Biochemist: The target is a GerMN domain-containing protein from Clostridioides difficile.

Target sequence: MYSFDVDKTDLIENKVDLNKIDENTLFEELQKLKVVPESAKLNSFTTKDIDGVKTGILDVSSDFTKSNLGSDAETLMLDSVARTYIKNMNVEQIKITVDGSNYESGHIVLEEGDYLK

Starting antibody Fv: VH: DVQLQESGPSLVKPSQTLSLTCSVTGDVAKANMLSWIRKFPGNRLEYMGYVSFTEITGYNPSLKSRISITRDTSKNQYYLDLNSVTTEDTATYYCANGFLDYWGQGTLVTVSA VL: DIVLTQSPATLSVTPGNSVSLSCRASQSVGSNLHWYQQKSHESPRLLIKFASQSVSGIPSRFSGSGSGTDFTLSINSVETEDFGMYFCQQNYYSPNTFGGGTKLEIK

Predicted starting complex, target first:
Amino acid sequence: MYSFDVDKTDLIENKVDLNKIDENTLFEELQKLKVVPESAKLNSFTTKDIDGVKTGILDVSSDFTKSNLGSDAETLMLDSVARTYIKNMNVEQIKITVDGSNYESGHIVLEEGDYLK
Amino acid sequence: DVQLQESGPSLVKPSQTLSLTCSVTGDVAKANMLSWIRKFPGNRLEYMGYVSFTEITGYNPSLKSRISITRDTSKNQYYLDLNSVTTEDTATYYCANGFLDYWGQGTLVTVSA
Amino acid sequence: DIVLTQSPATLSVTPGNSVSLSCRASQSVGSNLHWYQQKSHESPRLLIKFASQSVSGIPSRFSGSGSGTDFTLSINSVETEDFGMYFCQQNYYSPNTFGGGTKLEIK
Repeated sequence: MYSFDVDKTDLIENKVDLNKIDENTLFEELQKLKVVPESAKLNSFTTKDIDGVKTGILDVSSDFTKSNLGSDAETLMLDSVARTYIKNMNVEQIKITVDGSNYESGHIVLEEGDYLK
Repeated sequence: DVQLQESGPSLVKPSQTLSLTCSVTGDVAKANMLSWIRKFPGNRLEYMGYVSFTEITGYNPSLKSRISITRDTSKNQYYLDLNSVTTEDTATYYCANGFLDYWGQGTLVTVSA
Repeated sequence: DIVLTQSPATLSVTPGNSVSLSCRASQSVGSNLHWYQQKSHESPRLLIKFASQSVSGIPSRFSGSGSGTDFTLSINSVETEDFGMYFCQQNYYSPNTFGGGTKLEIK
């Protein structure tokens, strides 16, 4: 599990024992770590091969983008989420979408071809 | 502590690509995000952009068609490419960590025919 | 882009006196406003983070205040090593932006 410290600009690795490791338990643990807003929902997590790279498609609800972080801190939040899923879900990269559309938050915009590695 | 060091050419001709390297040593975990900033003659600072650990990038819109910031984690190196330079790109170029509390020494790049 | 307007552009001061440097943002950045010093031939140095938070290794004579759009860097009893350029910077909205700077010089 990865969280971030806005005062130090750091990603923090957290070793957490989970009874079951899946896309939902990771999402819930990220909410407990205050990485992901408590009001956000995981809509789906699917995997596919994109140009030979195993990719996790993480589709989230719109509340995911409402953390009220500045652009630098939101970048760290996205890094924390992507690193957590890459480490635990046997994927090489992550694409984050919001209710099926490209990620937009008012601070950060990720475009169709943007993958988090 | 983390150390940042810029390297690359000091003279570039107009229309060429300016390519710089930032090498990170010491506590490399403190460079989770890496930014490029430049200082023009006359002491004006411009934030150029960044690349994050998972390769999220954010570029200054004034440069977006010309700029690329990339990383090589195996070498702890970060790269700036600025295409199609003009004399107005003459500046001292700095790399810094994401919240700009560690800076390199800066490297002066002159764009001249 | 968020425009940061610093005033005055140049501030002349006799060592031992106190000064205040202003930074005004074109829209609210909350507390995401940071202050830097740059002396001749040196890299910028972070002085104050998040409007008012101290930075390790920075003399206590430097302090910051403000939130939203109006910010102040205060230097209590200016010393000769304090002369140089001072910049504010915001990282709330992309792209990050710097103010135009205030030059602090000897009177």

Structural biologist: All the structures and binding effects here come from prediction, with none measured in a laboratory.

Biochemist: Numbering sequentially along each chain, with binder residues marked VH or VL, what does VH M33W/D101Q do?

Structural biologist: VH Met33 packs against the target's Asp72, Thr75 and Leu76, while VH Asp101 has no steady contact. Predicted binding is stronger, making this the running best. VH Trp33 covers the same helical patch, perhaps more fully, and VH Phe53 gains packing on Thr9, Leu76 and Asp79. VH Gln101 makes no steady contact but removes a negative charge facing an acidic target, so either mutation could contribute.

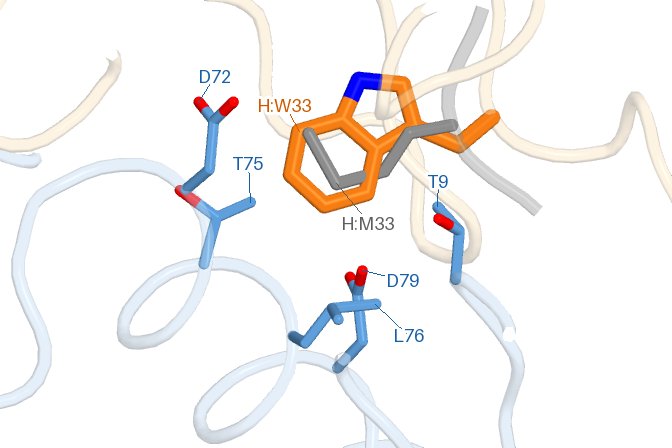
VH M33W beside target Asp72, Thr75 and Leu76, with the old side chain gray, the new one orange and target residues blue. The close-ups each come from a single predicted structure, whose polar contacts are dashed; the text counts only contacts that most of the models share.

Biochemist: And VH S52N/F53P/T54D/I56V?

Structural biologist: All four original CDR-H2 residues touch the target: Ser52 and Thr54 hydrogen-bond to its Asp79, Phe53 packs around its Leu11 and Leu76, and Ile56 meets its Thr75, Leu78 and Leu116. The calculation strongly disfavors this mutant and finds no reliable pose. Proline lacks a backbone hydrogen-bond donor, and aspartate could repel target Asp79, though neither effect is isolated.

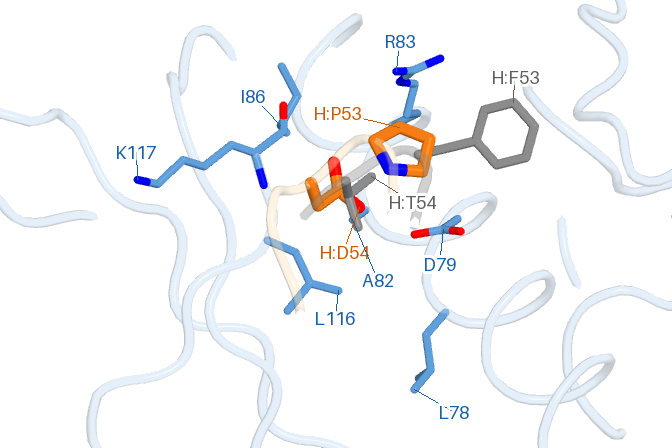
VH T54D and F53P laid onto the earlier pose, near target Asp79, Arg83 and Lys117.

Biochemist: What about VH F99H with VL K49N?

Structural biologist: VH Phe99 packs on target Val6, Thr9, Asp72 and Leu76; VL Lys49 hydrogen-bonds to the backbone of target Asp7. Predicted binding is about the same, so the running best stays. VL Asn49 preserves that bond, and VH His99 bonds with target Lys8 and Thr9, possibly offsetting the lost packing.

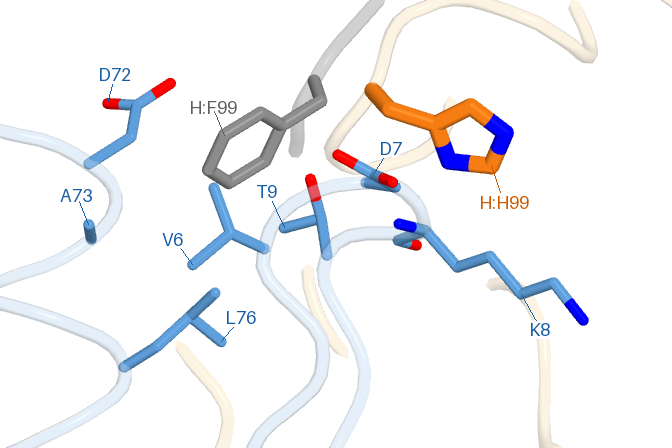
VH F99H among target Lys8, Thr9, Asp72 and Leu76.

Biochemist: How does VH F53Q with VL N91T fare?

Structural biologist: VH Phe53 lies across target Thr9, Asp10, Leu11, Leu76 and Asp79, and VL Asn91 hydrogen-bonds to target Asp72. Predicted binding is much weaker. VH Gln53 bonds to target Arg83 but retains only Leu11 from that patch, while VL Thr91 merely packs on Asp72. Both losses probably matter.

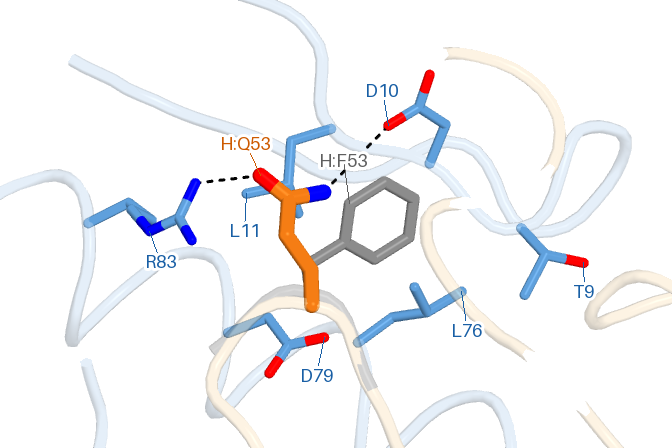
VH F53Q with target Leu11, Leu76, Asp79 and Arg83.

Biochemist: Take VH I56L with VL F50L/Y93S/N96Y.

Structural biologist: VH Ile56 sits on target Thr75, Leu78 and Leu116. VL Phe50 and Tyr93 pack on target Val6 and His107 respectively, and VL Asn96 bonds to Asp72. This combination is heavily disfavored by the calculation, with no dependable placement. Removing two rings and possibly crowding in another could explain it, but the causes cannot be separated.

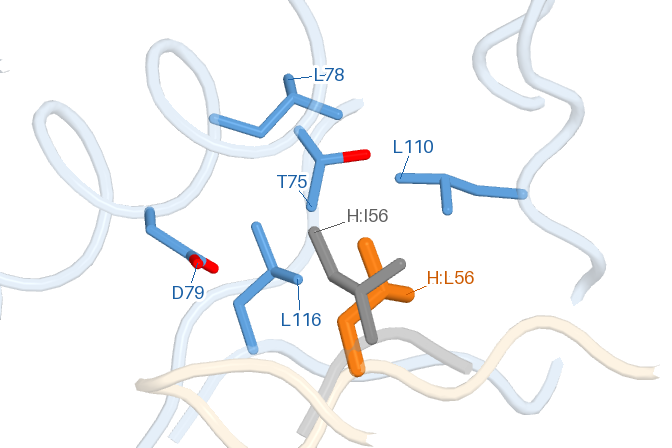
VH I56L near target Thr75, Leu78 and Leu116.

Biochemist: What happens with VH W33M and VL N91D?

Structural biologist: VH Trp33 covers target Asp72, Thr75 and Leu76, and VL Asn91 bonds to Asp72. Predicted binding is weaker. VH Met33 misses Leu76, and VL Asp91 puts a negative charge beside Asp72, so poorer packing and repulsion may both contribute.

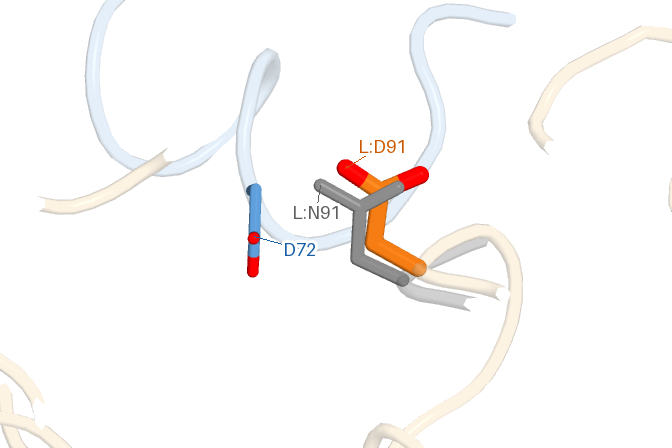
VL N91D beside target Asp72.

Biochemist: And VH N32E with VL N96Q?

Structural biologist: VH Asn32 has no steady partner, whereas VL Asn96 hydrogen-bonds to target Asp72. The calculation shows no clear preference, and neither mutation is kept. The pose shifts, VH Glu32 forms a salt bridge with target Arg83, and VL Gln96 loses the Asp72 bond. Gain and loss may cancel.

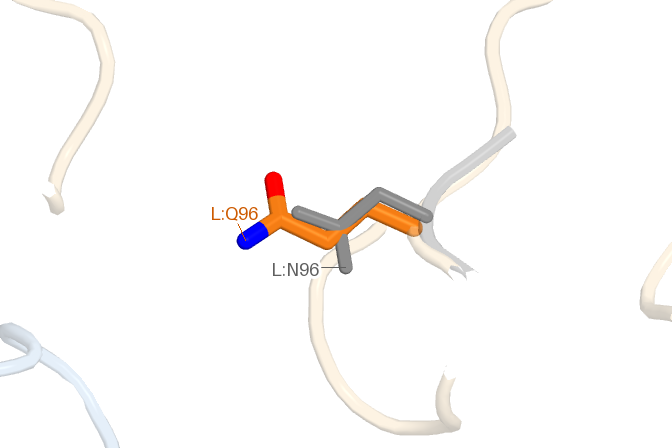
VL N96Q, with the old binder laid onto the new pose and no target residue close enough to draw.

Biochemist: What does VH L34W/I56L do?

Structural biologist: VH Leu34 makes no steady contact; VH Ile56 packs on target Thr75, Leu78 and Leu116. The mutant is disfavored by the calculation. VH Leu56 meets target Leu110 and Asp114 instead, and VH Thr54 loses its backbone bond to Asp79. Isoleucine's branching may fit better, although bulky VH Trp34, which has no steady target contact, could also disturb the loops.

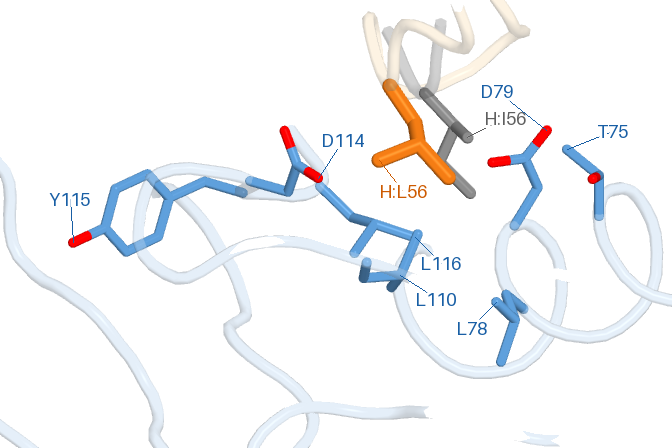
VH I56L among target Leu78, Leu110, Asp114 and Leu116.

Biochemist: How about VH T54H with VL Q53N?

Structural biologist: VH Thr54 bonds to target Asp79 through side chain and backbone, packs on Leu116 and pairs with the Lys117 backbone. VL Gln53 only grazes target Asp7. Predicted binding is far weaker, and the pose is uncertain. I suspect histidine fits poorly in threonine's niche, since the VL position contributes so little contact.

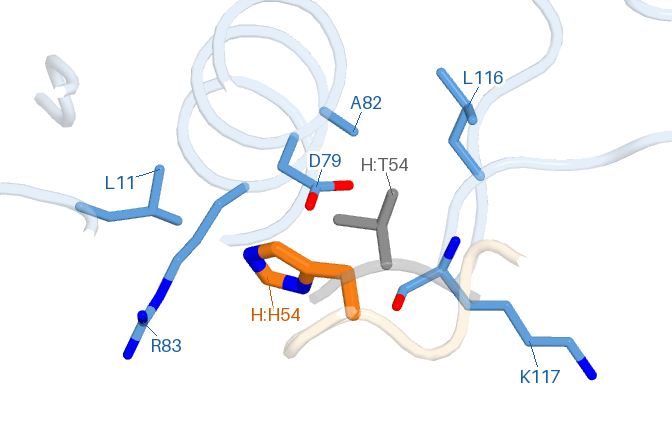
VH T54H near target Asp79, Leu116 and Lys117.

Biochemist: And VH A31G with VL S94N?

Structural biologist: VH Ala31 has no steady contact, and VL Ser94 just brushes target Ser71 and His107. The calculation favors this mutant, which becomes the running best. Neither new residue adds contact, but VH Gly98 and Gln101 now bond to target Thr9, and VH Phe99 reaches Ala73. The loops may settle differently; the mutated residues' own contacts do not explain the gain.

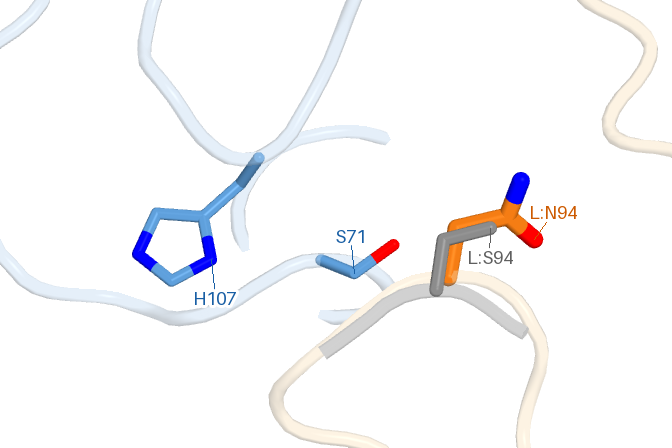
VL S94N near target Ser71 and His107.

Biochemist: What comes of VH A29S/G58S?

Structural biologist: Neither original residue steadily touches the target. Predicted binding is essentially unchanged, so the running best stands. Both serines also lack steady contacts, though VL Asn94 gains a bond to target Ser71.

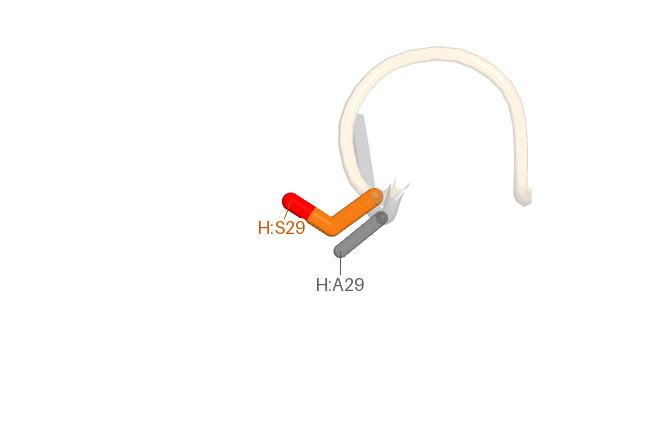
VH A29S, with no target residue close enough to draw.

Biochemist: Consider VH F53Y/I56V with VL Q53I/Y93T.

Structural biologist: VH Phe53 and Ile56 pack around target Leu76 and Leu78 respectively, VL Gln53 skims target Asp7, and VL Tyr93 rests on His107. Predicted binding is much weaker. VH Tyr53 keeps most contacts and bonds to the target's Thr9 backbone, but VH Val56 loses Thr75 and Leu78, VL Thr93 scarcely reaches His107, and VL Ile53 has no steady partner. Lost packing is a plausible cause.

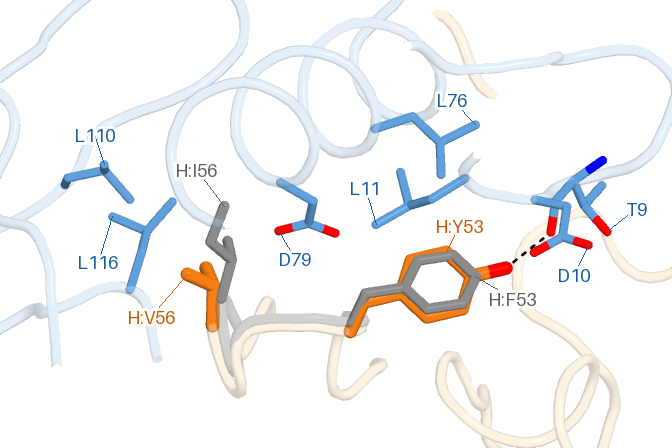
VH F53Y and I56V with target Thr9, Leu76, Leu110 and Leu116.

Biochemist: What about VH A29S/L34I?

Structural biologist: Neither position has a steady target contact. The calculation rates the mutant about level with the running best, which stays. These modest replacements leave the contacts as they are.

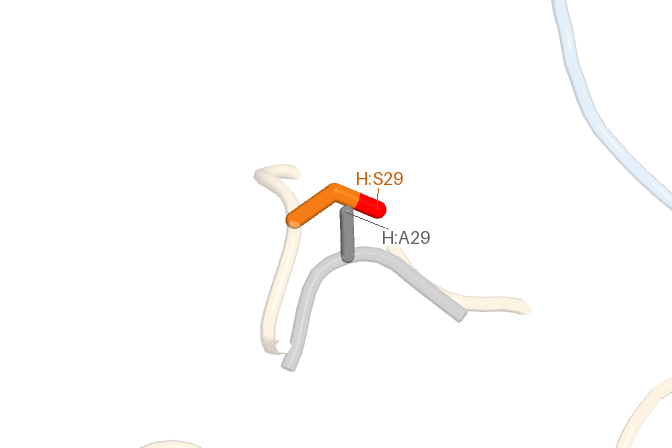
VH A29S, without any target residue near enough to show.

Biochemist: And VH N32Q with VL S31N?

Structural biologist: Both original residues lack steady target partners. Predicted binding hardly changes, and the pair is not retained. The replacements make no steady contacts either. Elsewhere, VH Lys30 gains a backbone bond to target Arg83 while VH Gly98 loses its bond to Thr9, perhaps an even trade.

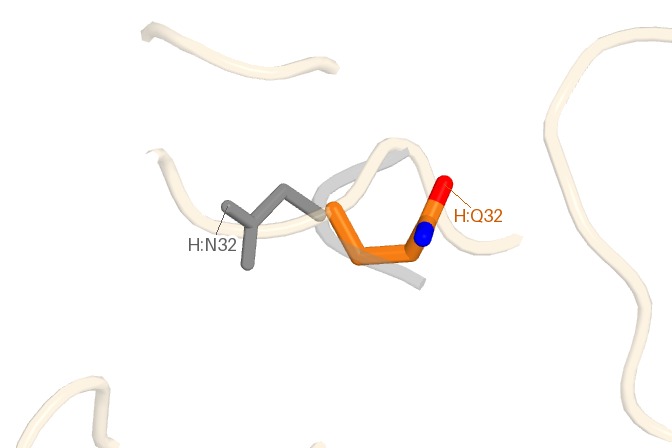
VH N32Q, with no target residue within drawing distance.

Biochemist: How does VL Y92L/Y93L do?

Structural biologist: VL Tyr92 packs on target Leu69, Gly70 and His107, and VL Tyr93 also leans on His107. This mutant is disfavored by the calculation. VL Leu92 retains only a backbone bond to target Ser71, and VL Leu93 makes little contact. These target loops seem to suit broad rings better than branched aliphatic side chains.

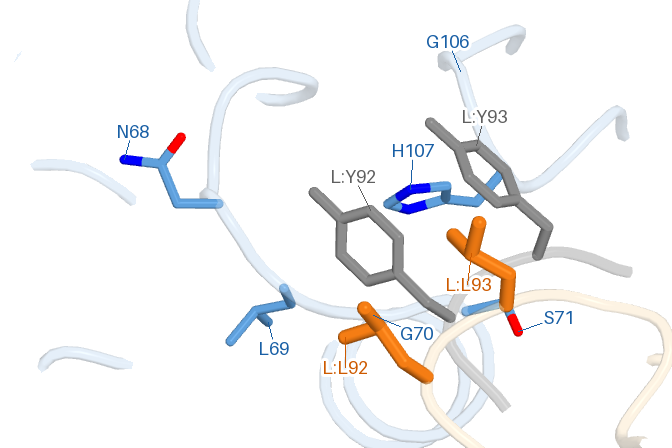
VL Y92L and Y93L facing target Leu69, Gly70, Ser71 and His107.

Biochemist: And VH V28T/A29S/L34I/G98N?

Structural biologist: Only VH Gly98 has a steady contact, a backbone bond to target Thr9. Predicted binding is stronger, giving a new running best. VH Asn98 bonds to Thr9's backbone, VH Lys30 gains contacts with target Leu11 and Arg83, and VH Glu55 forms a salt bridge with Lys117. Since A29S/L34I alone makes little difference, V28T or G98N probably matters, perhaps by repositioning the loops.

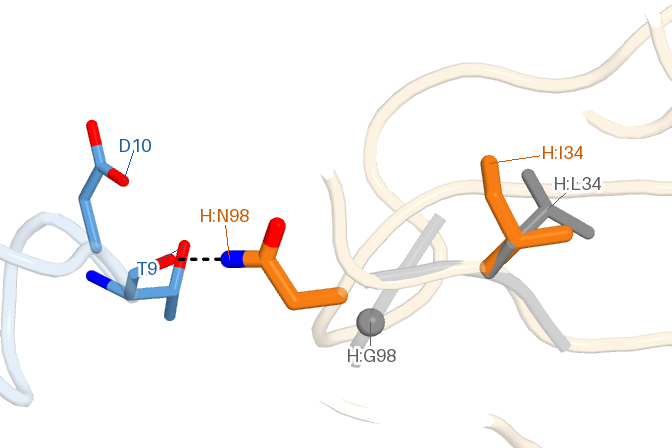
VH G98N and L34I with target Thr9 and Asp10.

Biochemist: Which design is best overall?

Structural biologist: That one, carrying VH V28T/A29S/A31G/M33W/L34I/G98N/D101Q and VL S94N. Its modelled interface is confident, and predicted binding is far stronger than at the start.

Final sequence: VH: DVQLQESGPSLVKPSQTLSLTCSVTGDTSKGNWISWIRKFPGNRLEYMGYVSFTEITGYNPSLKSRISITRDTSKNQYYLDLNSVTTEDTATYYCANNFLQYWGQGTLVTVSA VL: DIVLTQSPATLSVTPGNSVSLSCRASQSVGSNLHWYQQKSHESPRLLIKFASQSVSGIPSRFSGSGSGTDFTLSINSVETEDFGMYFCQQNYYNPNTFGGGTKLEIK

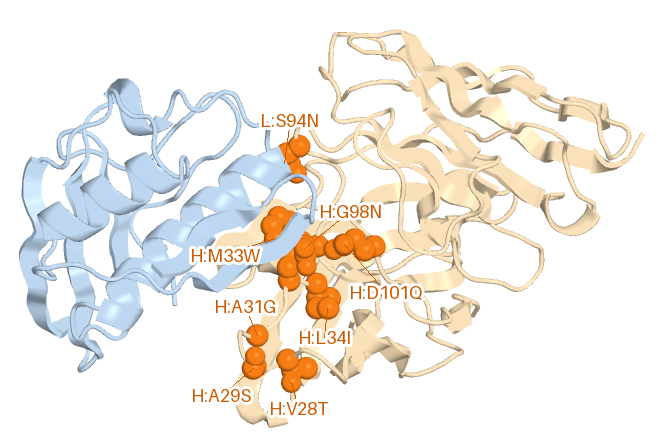
The final complex, with the target pale blue, the binder pale orange and side chains that differ from the start as orange spheres.

Biochemist: What does this target want from a binder?

Structural biologist: The predictions favor large hydrophobic side chains along the target helix from Asp72 to Arg83: VH Trp33, Phe53 and Phe99 around its Leu76, and VH Ile56 against its Leu78 and Leu116. VH position 99 appears more forgiving, accepting histidine in one combination. The target's aspartates suit compact, neutral hydrogen-bond donors, with VH Ser52 and Thr54 at Asp79 and VL Asn91 at Asp72.

Around that core, the predictions favor rings at VL 92 and 93 against target His107, and amides at VH 98 and 101 bonding to Thr9. Complementary charges sit at the edges, with VH Lys30 meeting target Asp10 and VH Glu55 meeting Lys117.

They argue against acidic residues beside target Asp72 or Asp79, bulk at VH 54, replacing VH Phe53 or Ile56, and shrinking the VL tyrosines. Because the mutations come in groups, these preferences remain inferences for any single position.